Q: A tyrosine on a loop is the only aromatic residue in this site on LptC, the periplasmic lipopolysaccharide export protein of Terasakiispira papahanaumokuakeensis. How does a nanobody fit around it?

The target: MNFWKKRKFRKGMALTGLVILGLALYEAQETRHTAPELPLPQVAGEPDYYLEGATLKHYTTLGQLQQTVTTPKLAHYPEQDLTTLLTPKVFGQNAAGQQWDARANSGTLRQSDTQLQLNQDIVLTLKAPDNRPPLTLTTTTLSVDLPHAQAQTEDPIQITQGEDITRALGLNVDLQQGILILPNQVEGHYESIRSPNS

The starting nanobody: EVQLVESGGGVVQPGGSLRLSCVASRIIFRISVMAWYRQTPGNQRDWLATINSLGVANYADSVKGRFTVSRDNAKNTVYLQMNSLRPEDTALYYCRDLNYNYWGQGTLVTVSS

A: Every structure here, and every gain, loss or unchanged result, is computed rather than measured. Numbering runs sequentially along each chain, with no antibody scheme.

The tyrosine is the target's Tyr190, and the binder's Ile28 rests on it. The rest of CDR1 lies along strands carrying the target's Ile159 and Thr166. CDR2 reaches the target's Gln98 and its loop from Lys127 to Arg132, while CDR3 follows target residues Ile179 to Leu182. This design is the first parent, meaning the best so far, on which each mutant is built.

Q: What does R26P/N99S do?

A: It ranks worse, and the parent stays. In CDR1, Arg26 made a backbone hydrogen bond to the target's Gln185. In CDR3, Asn99 lay against the target's Ile179 and bonded to its Leu180 backbone. Proline restricts the main chain and serine has less reach, so either could be responsible, but the mutant has no reliable pose to inspect.

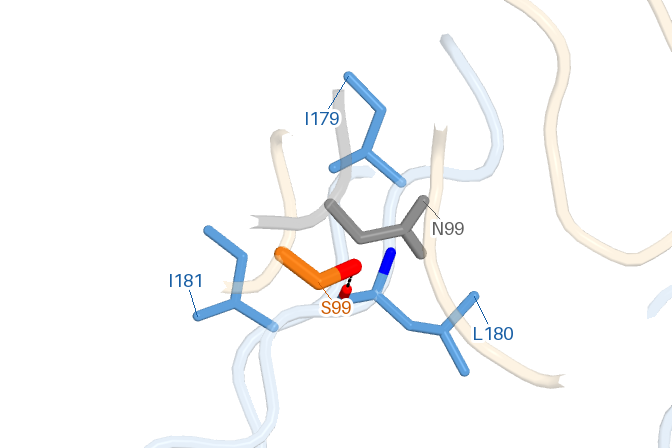
N99S beside target Ile179, Leu180 and Ile181, with the old side chain gray, the new one orange and the target's residues blue. Only one of the repeated predictions is pictured each time, with dashes for its possible hydrogen bonds; the text goes by what most predictions agree on, which may be fewer bonds.

Q: And I31L/G55N?

A: Predicted binding is much stronger, and this becomes the parent. Ile31 in CDR1 touched the target's Ile159 and Leu182; leucine keeps Ile159 and trades Leu182 for Leu135 and Thr166. In CDR2, Gly55's backbone bond to the target's Arg132 gives way to asparagine lying against that arginine. Leucine's shape may suit the greasy patch better, though the edits cannot be separated.

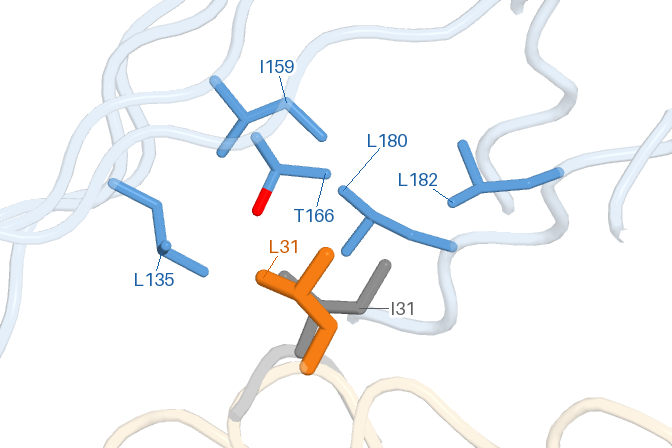
I31L among target Leu135, Ile159, Thr166 and Leu182.

Q: How does R30S/S32R/S53T fare?

A: It is a far poorer predicted binder, with an uncertain pose. CDR1's Arg30 lay against the target's Asp164 and hydrogen-bonded to its Thr166, which serine is probably too short to do. Ser32 had no lasting contact, and CDR2's Ser53 only grazed the target's Leu135 and Gln161. Position 30 had the most to lose.

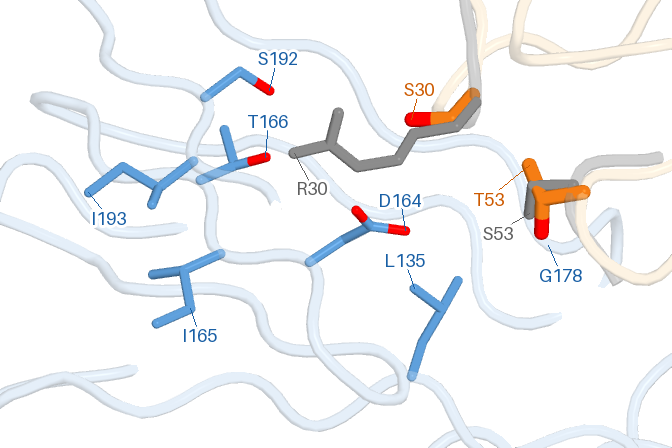
R30S and S53T, overlaid on the parent's pose, with target Leu135, Asp164 and Thr166.

Q: What about I28V/N52M?

A: The pair is expected to hurt badly, and no dependable pose emerges. Valine shortens the side chain that met the target's Tyr190. In CDR2, methionine is ill suited to replace Asn52's hydrogen bond to the target's Gln98. Either loss might matter.

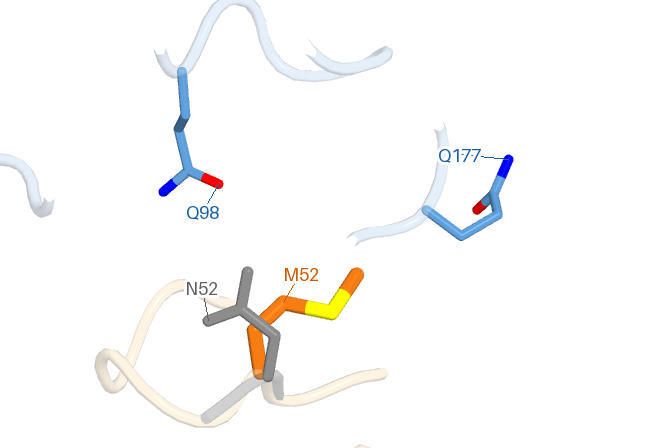
N52M, overlaid on the parent's pose, near target Gln98 and Gln177.

Q: R26T/L31Q changes CDR1 twice. What follows?

A: It ranks far worse, and its placement is unresolved. Arg26 only brushed the target's Gln185 in this parent, whereas Leu31 sat against the target's Leu135, Ile159 and Thr166. A polar amide in that largely nonpolar patch is the likelier problem.

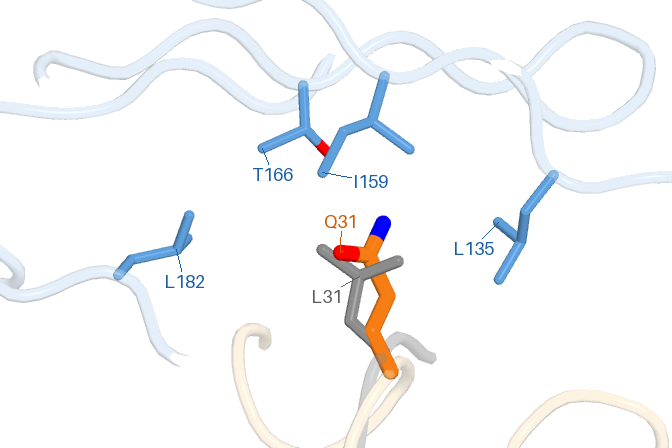
L31Q, overlaid on the parent's pose, with target Leu135, Ile159 and Thr166.

Q: What comes of R30F/N55H/N58Q?

A: This mutant is predicted to bind better and takes over as parent. Phe30 gives up arginine's hydrogen bond but spreads across the target's Ile159, Gln161, Asp164, Ile165 and Thr166. A flat ring can cover the carbon-rich parts of even polar residues, which may explain the fit.

In CDR2, His55 stays against the target's Arg132 and adds a hydrogen bond to it, while Gln58 just reaches the target's Ala96, where asparagine had no regular partner. The binder's Leu54 gains the target's Lys127, and Leu31 loses Thr166. No single edit can claim the improvement.

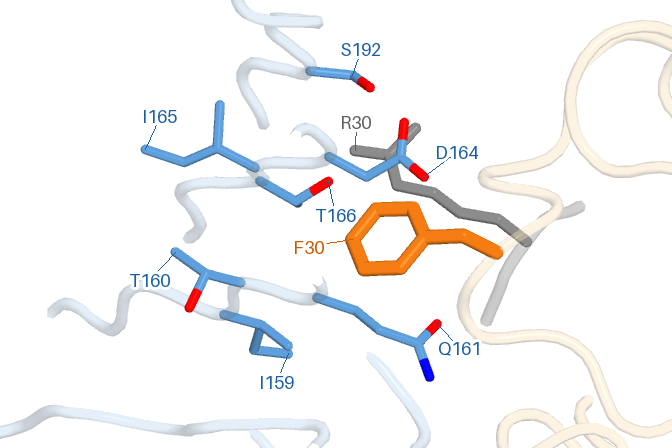
R30F with target Ile159, Gln161, Asp164, Ile165 and Thr166.

Q: How does I28V/L31A compare?

A: Predicted binding is far weaker. Val28 keeps the target's Thr166 and Tyr190 and even adds Leu182 and Gln185. Ala31, however, loses the target's Ile159 and hardly reaches Leu135, and the binder's Phe30 slips off Ile165. The space left by trimming leucine seems the better explanation.

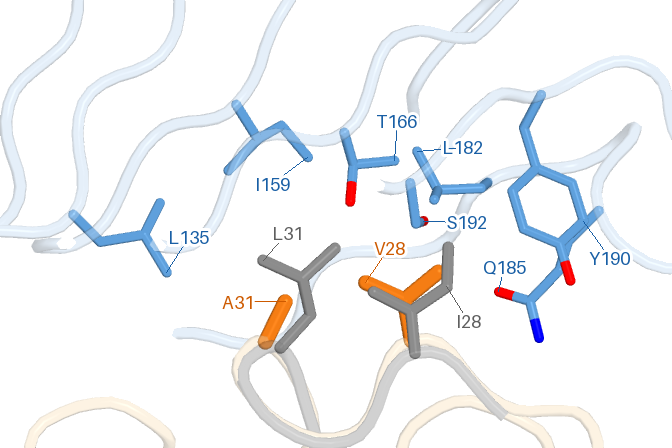
I28V and L31A with target Leu135, Ile159, Thr166 and Tyr190.

Q: R26H/S53A/Y102D touches all three CDRs. What is the result?

A: It ranks much worse. His26 grazes the target's Gln185 as arginine did. Ala53 loses serine's backbone hydrogen bond to the target's Gln161, Asp102 loses tyrosine's faint touch on the target's Val186, and Phe30 leaves Ile165. Alanine has the same backbone as serine, so the lost bond suggests a shifted loop. These modest changes do not fully explain so large a drop.

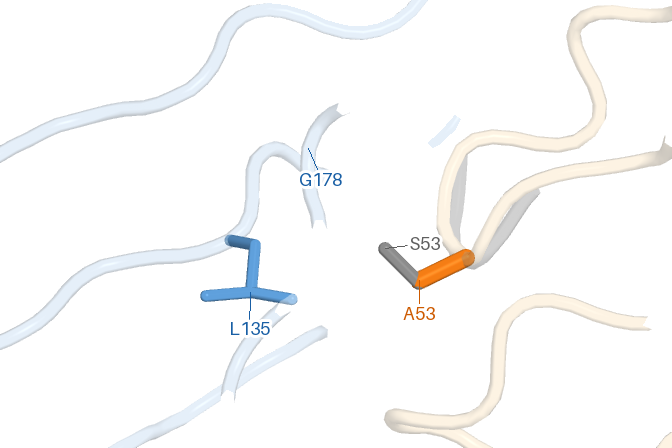
S53A with target Leu135 and Gly178.

Q: And I28L/Y100G?

A: This is a much poorer predicted binder, lacking a trustworthy pose. CDR3's Tyr100 lay against the target's Ile181 and Gln185, hydrogen-bonding to Gln185 and to the Leu182 backbone. Glycine removes that side chain and probably loosens the loop. Leucine also moves the branch point at position 28, which may disturb its fit on the target's Thr166 and Tyr190.

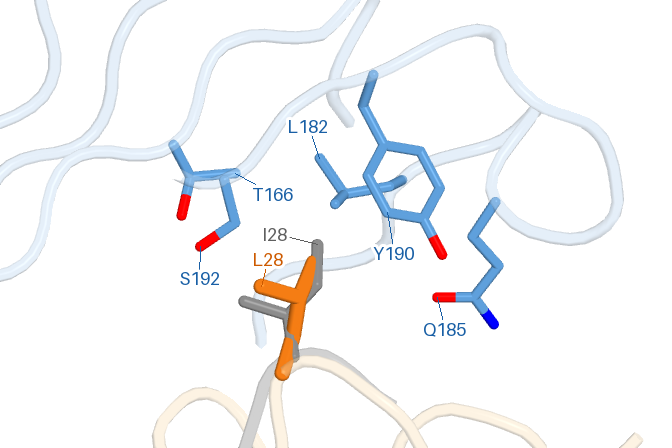
I28L with target Thr166, Leu182 and Tyr190.

Q: What happens with I28Q/V56N?

A: These edits are expected to hurt greatly. Gln28 still meets the target's Thr166 and Tyr190 and adds Val186. In CDR2, Asn56 keeps the target's Gln98 but exchanges Pro129 for Ala96. The binder's Leu54 gains packing and a backbone bond with Gln98, while Phe30 loses Ile165 and Ser53 its bond to Gln161. Both edits put amides where hydrocarbon sat, and the cost of stripping their water may outweigh the new contacts.

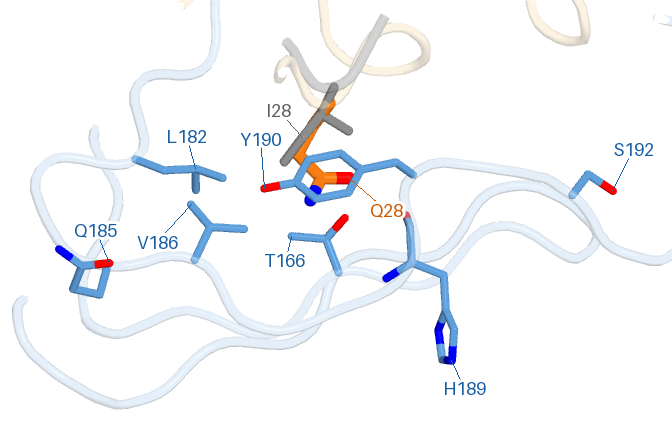
I28Q with target Thr166, Val186 and Tyr190.

Q: What does I28D/F30S give?

A: It is predicted to bind far worse, and where it sits is unclear. Aspartate puts a charge where isoleucine met the target's Thr166 and Tyr190, and serine cannot cover the strand surface that the ring did. CDR1 probably loses much of its nonpolar footing.

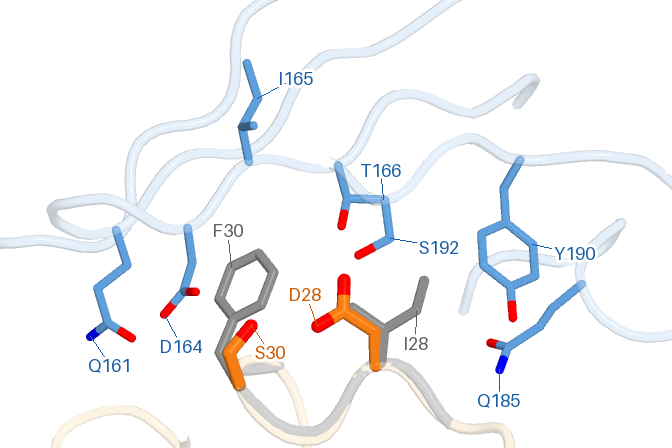
F30S and I28D, overlaid on the parent's pose, with target Gln161, Asp164, Thr166 and Tyr190.

Q: How about I28L/F30L/Y100D?

A: The mutant ranks far worse and has no settled pose. The leucines keep CDR1 greasy but change the shapes facing the target's Tyr190 and Thr166. Asp100 replaces the ring on the target's Ile181 with a short acid, in a region that includes the target's Glu187. Poor fit and charge repulsion are both plausible.

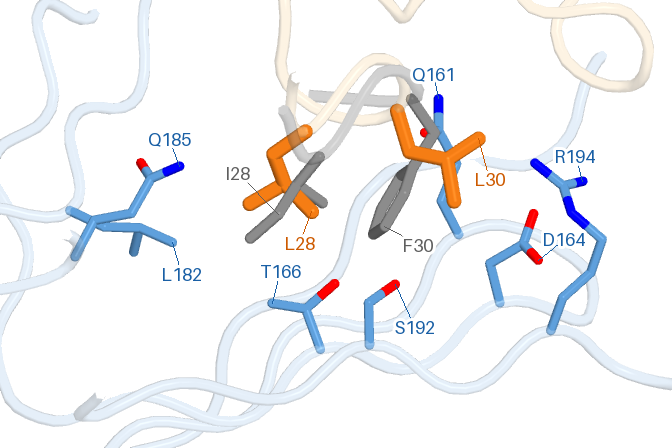
F30L and I28L with target Gln161, Asp164, Thr166 and Leu182.

Q: And I28L/N99D?

A: Predicted binding is much weaker, again without a credible pose. Aspartate lacks the amide hydrogens with which Asn99 probably bonded to the target's Leu180 backbone, and it brings charge next to the target's Ile179. Leu28 has now appeared in several poor mutants, but always alongside another suspect edit.

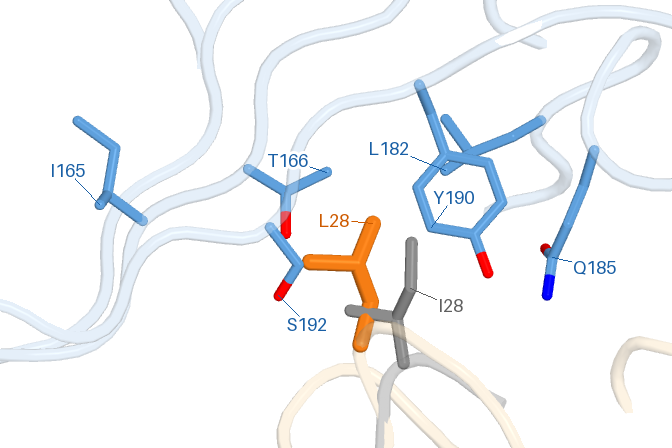
I28L, overlaid on the parent's pose, with target Thr166, Leu182 and Tyr190.

Q: What is the effect of F30A/V56I?

A: It makes a far poorer predicted binder. Ala30 only skims the target's Gln161 and Asp164, while Ile56 keeps valine's contacts with the target's Gln98 and Pro129. The binder's Gln58 settles against Ala96, but Leu31 loses Leu135, Leu54 loses Lys127, and Asn52 no longer bonds to Gln98. Removing the ring is the likelier cause, and it may unsettle both loops.

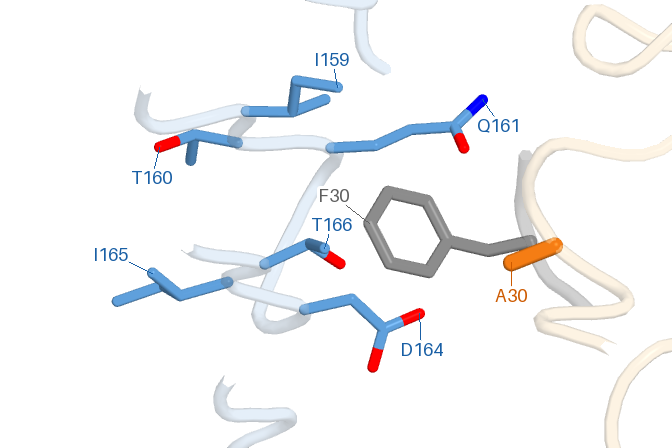
F30A with target Ile159, Gln161, Asp164 and Thr166.

Q: What does S32R/S53T do on this parent?

A: It ranks better and becomes the new parent. Thr53 keeps the backbone bond to the target's Gln161 and now presses on Leu135, plausibly through its added methyl. Arg32, like serine, has no lasting target contact.

Elsewhere, the binder's Arg26 forms a main-chain hydrogen bond with the target's Gly188, and Leu54 gains Gln98. Leu31 lets go of Leu135, and Tyr100 of Gln185. This same pair fared badly together with R30S, which points to Ser30 as the trouble there, although the parent differed.

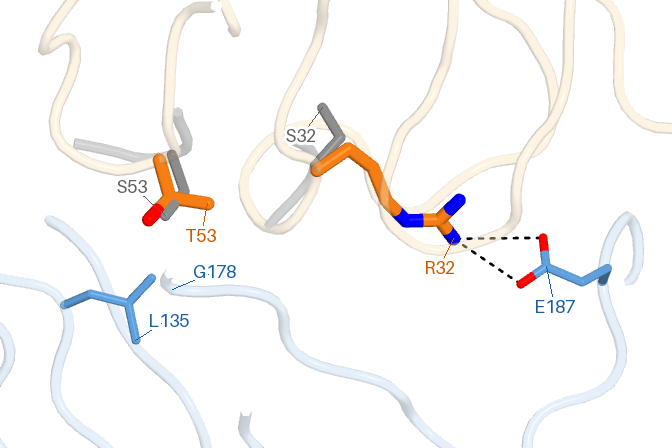
S53T and S32R with target Leu135, Gly178 and Glu187.

Q: What about I28R/L31K?

A: Predicted binding is far weaker, and the nanobody adopts a different pose. Arg28 has no stable contact where isoleucine met the target's Thr166 and Tyr190. Lys31 leaves the target's Ile159 and only brushes Gln158. Burying charges on these surfaces is probably too costly.

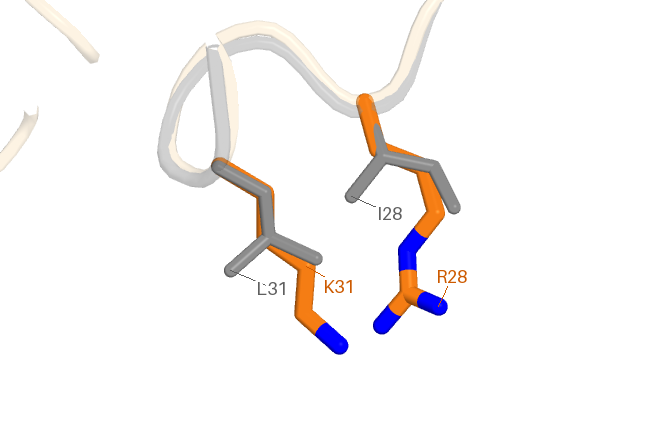
I28R and L31K, with the parent laid onto the new pose and no target residue close enough to draw.

Q: How does Y100I/Y102N turn out?

A: This CDR3 pair is expected to hurt substantially. Ile100 loses both the target's Ile181 and the hydrogen bond to its Leu182 backbone, merely grazing Gln185. Asn102 loses tyrosine's light touch on the target's Glu187. The binder's Arg26 and Phe30 also part from Gly188 and Ile165, respectively. Isoleucine is shorter than tyrosine and its side chain cannot hydrogen-bond, which may account for much of this.

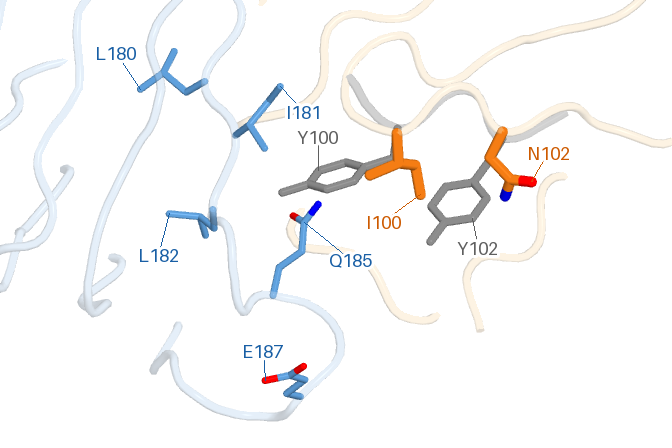
Y100I and Y102N with target Ile181, Leu182, Gln185 and Glu187.

Q: And L98V/Y100R?

A: It ranks about the same, so the parent stays. The binder's Val98, like leucine, hardly touches the target's Ile179. Arg100 gives up the target's Ile181 but bonds to the backbones of Leu182 and Gln185 and forms a salt bridge with Glu187. The binder's Tyr102 also bonds to Glu187, Ile28 trades Tyr190 for Gln185, and Arg26 loses Gly188. The new polar contacts appear to offset the losses.

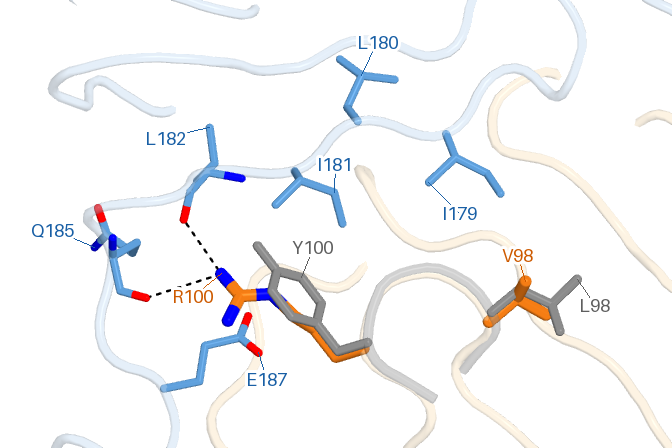
Y100R and L98V with target Ile179, Ile181, Leu182, Gln185 and Glu187.

Q: Which design comes out best overall?

A: The one carrying R30F/I31L/S32R/S53T/G55H/N58Q. It ranks far better than the start, and its interface is predicted with confidence.

Its sequence: EVQLVESGGGVVQPGGSLRLSCVASRIIFFLRVMAWYRQTPGNQRDWLATINTLHVAQYADSVKGRFTVSRDNAKNTVYLQMNSLRPEDTALYYCRDLNYNYWGQGTLVTVSS

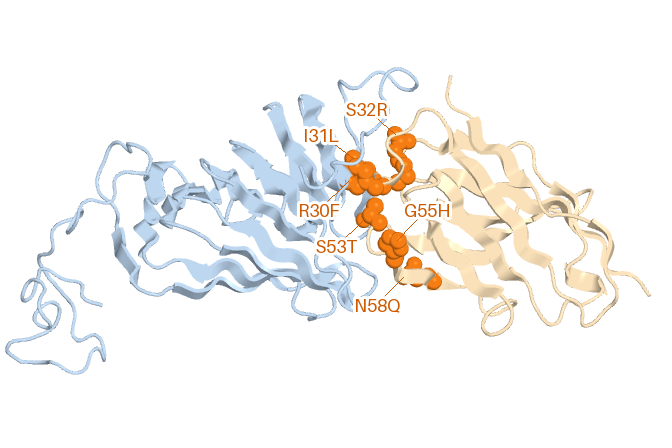
The whole final complex, with the target pale blue, the binder pale orange and side chains that differ from the start as orange spheres.

Q: So what does this target want from a binder?

A: Since the edits came in groups, preferences at single positions are inferences. In CDR1, the predictions favor a nonpolar face: Ile28 on the target's Thr166 and Tyr190, a broad ring at 30 across Gln161 and Asp164 to Thr166, and leucine at 31 on Ile159.

In CDR2, they favor threonine at 53 against the target's Leu135 and histidine at 55 bonding to Arg132. Hydrocarbon side chains at 54 and 56 cover the target's Gln98 and the stretch from Leu126 to Pro129.

In CDR3, they favor keeping Asn99 at the target's Leu180 backbone, with a long hydrogen-bond donor at 100 to reach the Leu182 backbone. Tyrosine and arginine both appear to serve.

The predictions argue against small side chains at 30 or 31, polar or charged ones at 28 or 31, and acids at 99 or 100. Even conservative swaps at 28 appear only in poorer mutants, so isoleucine is the safer choice there.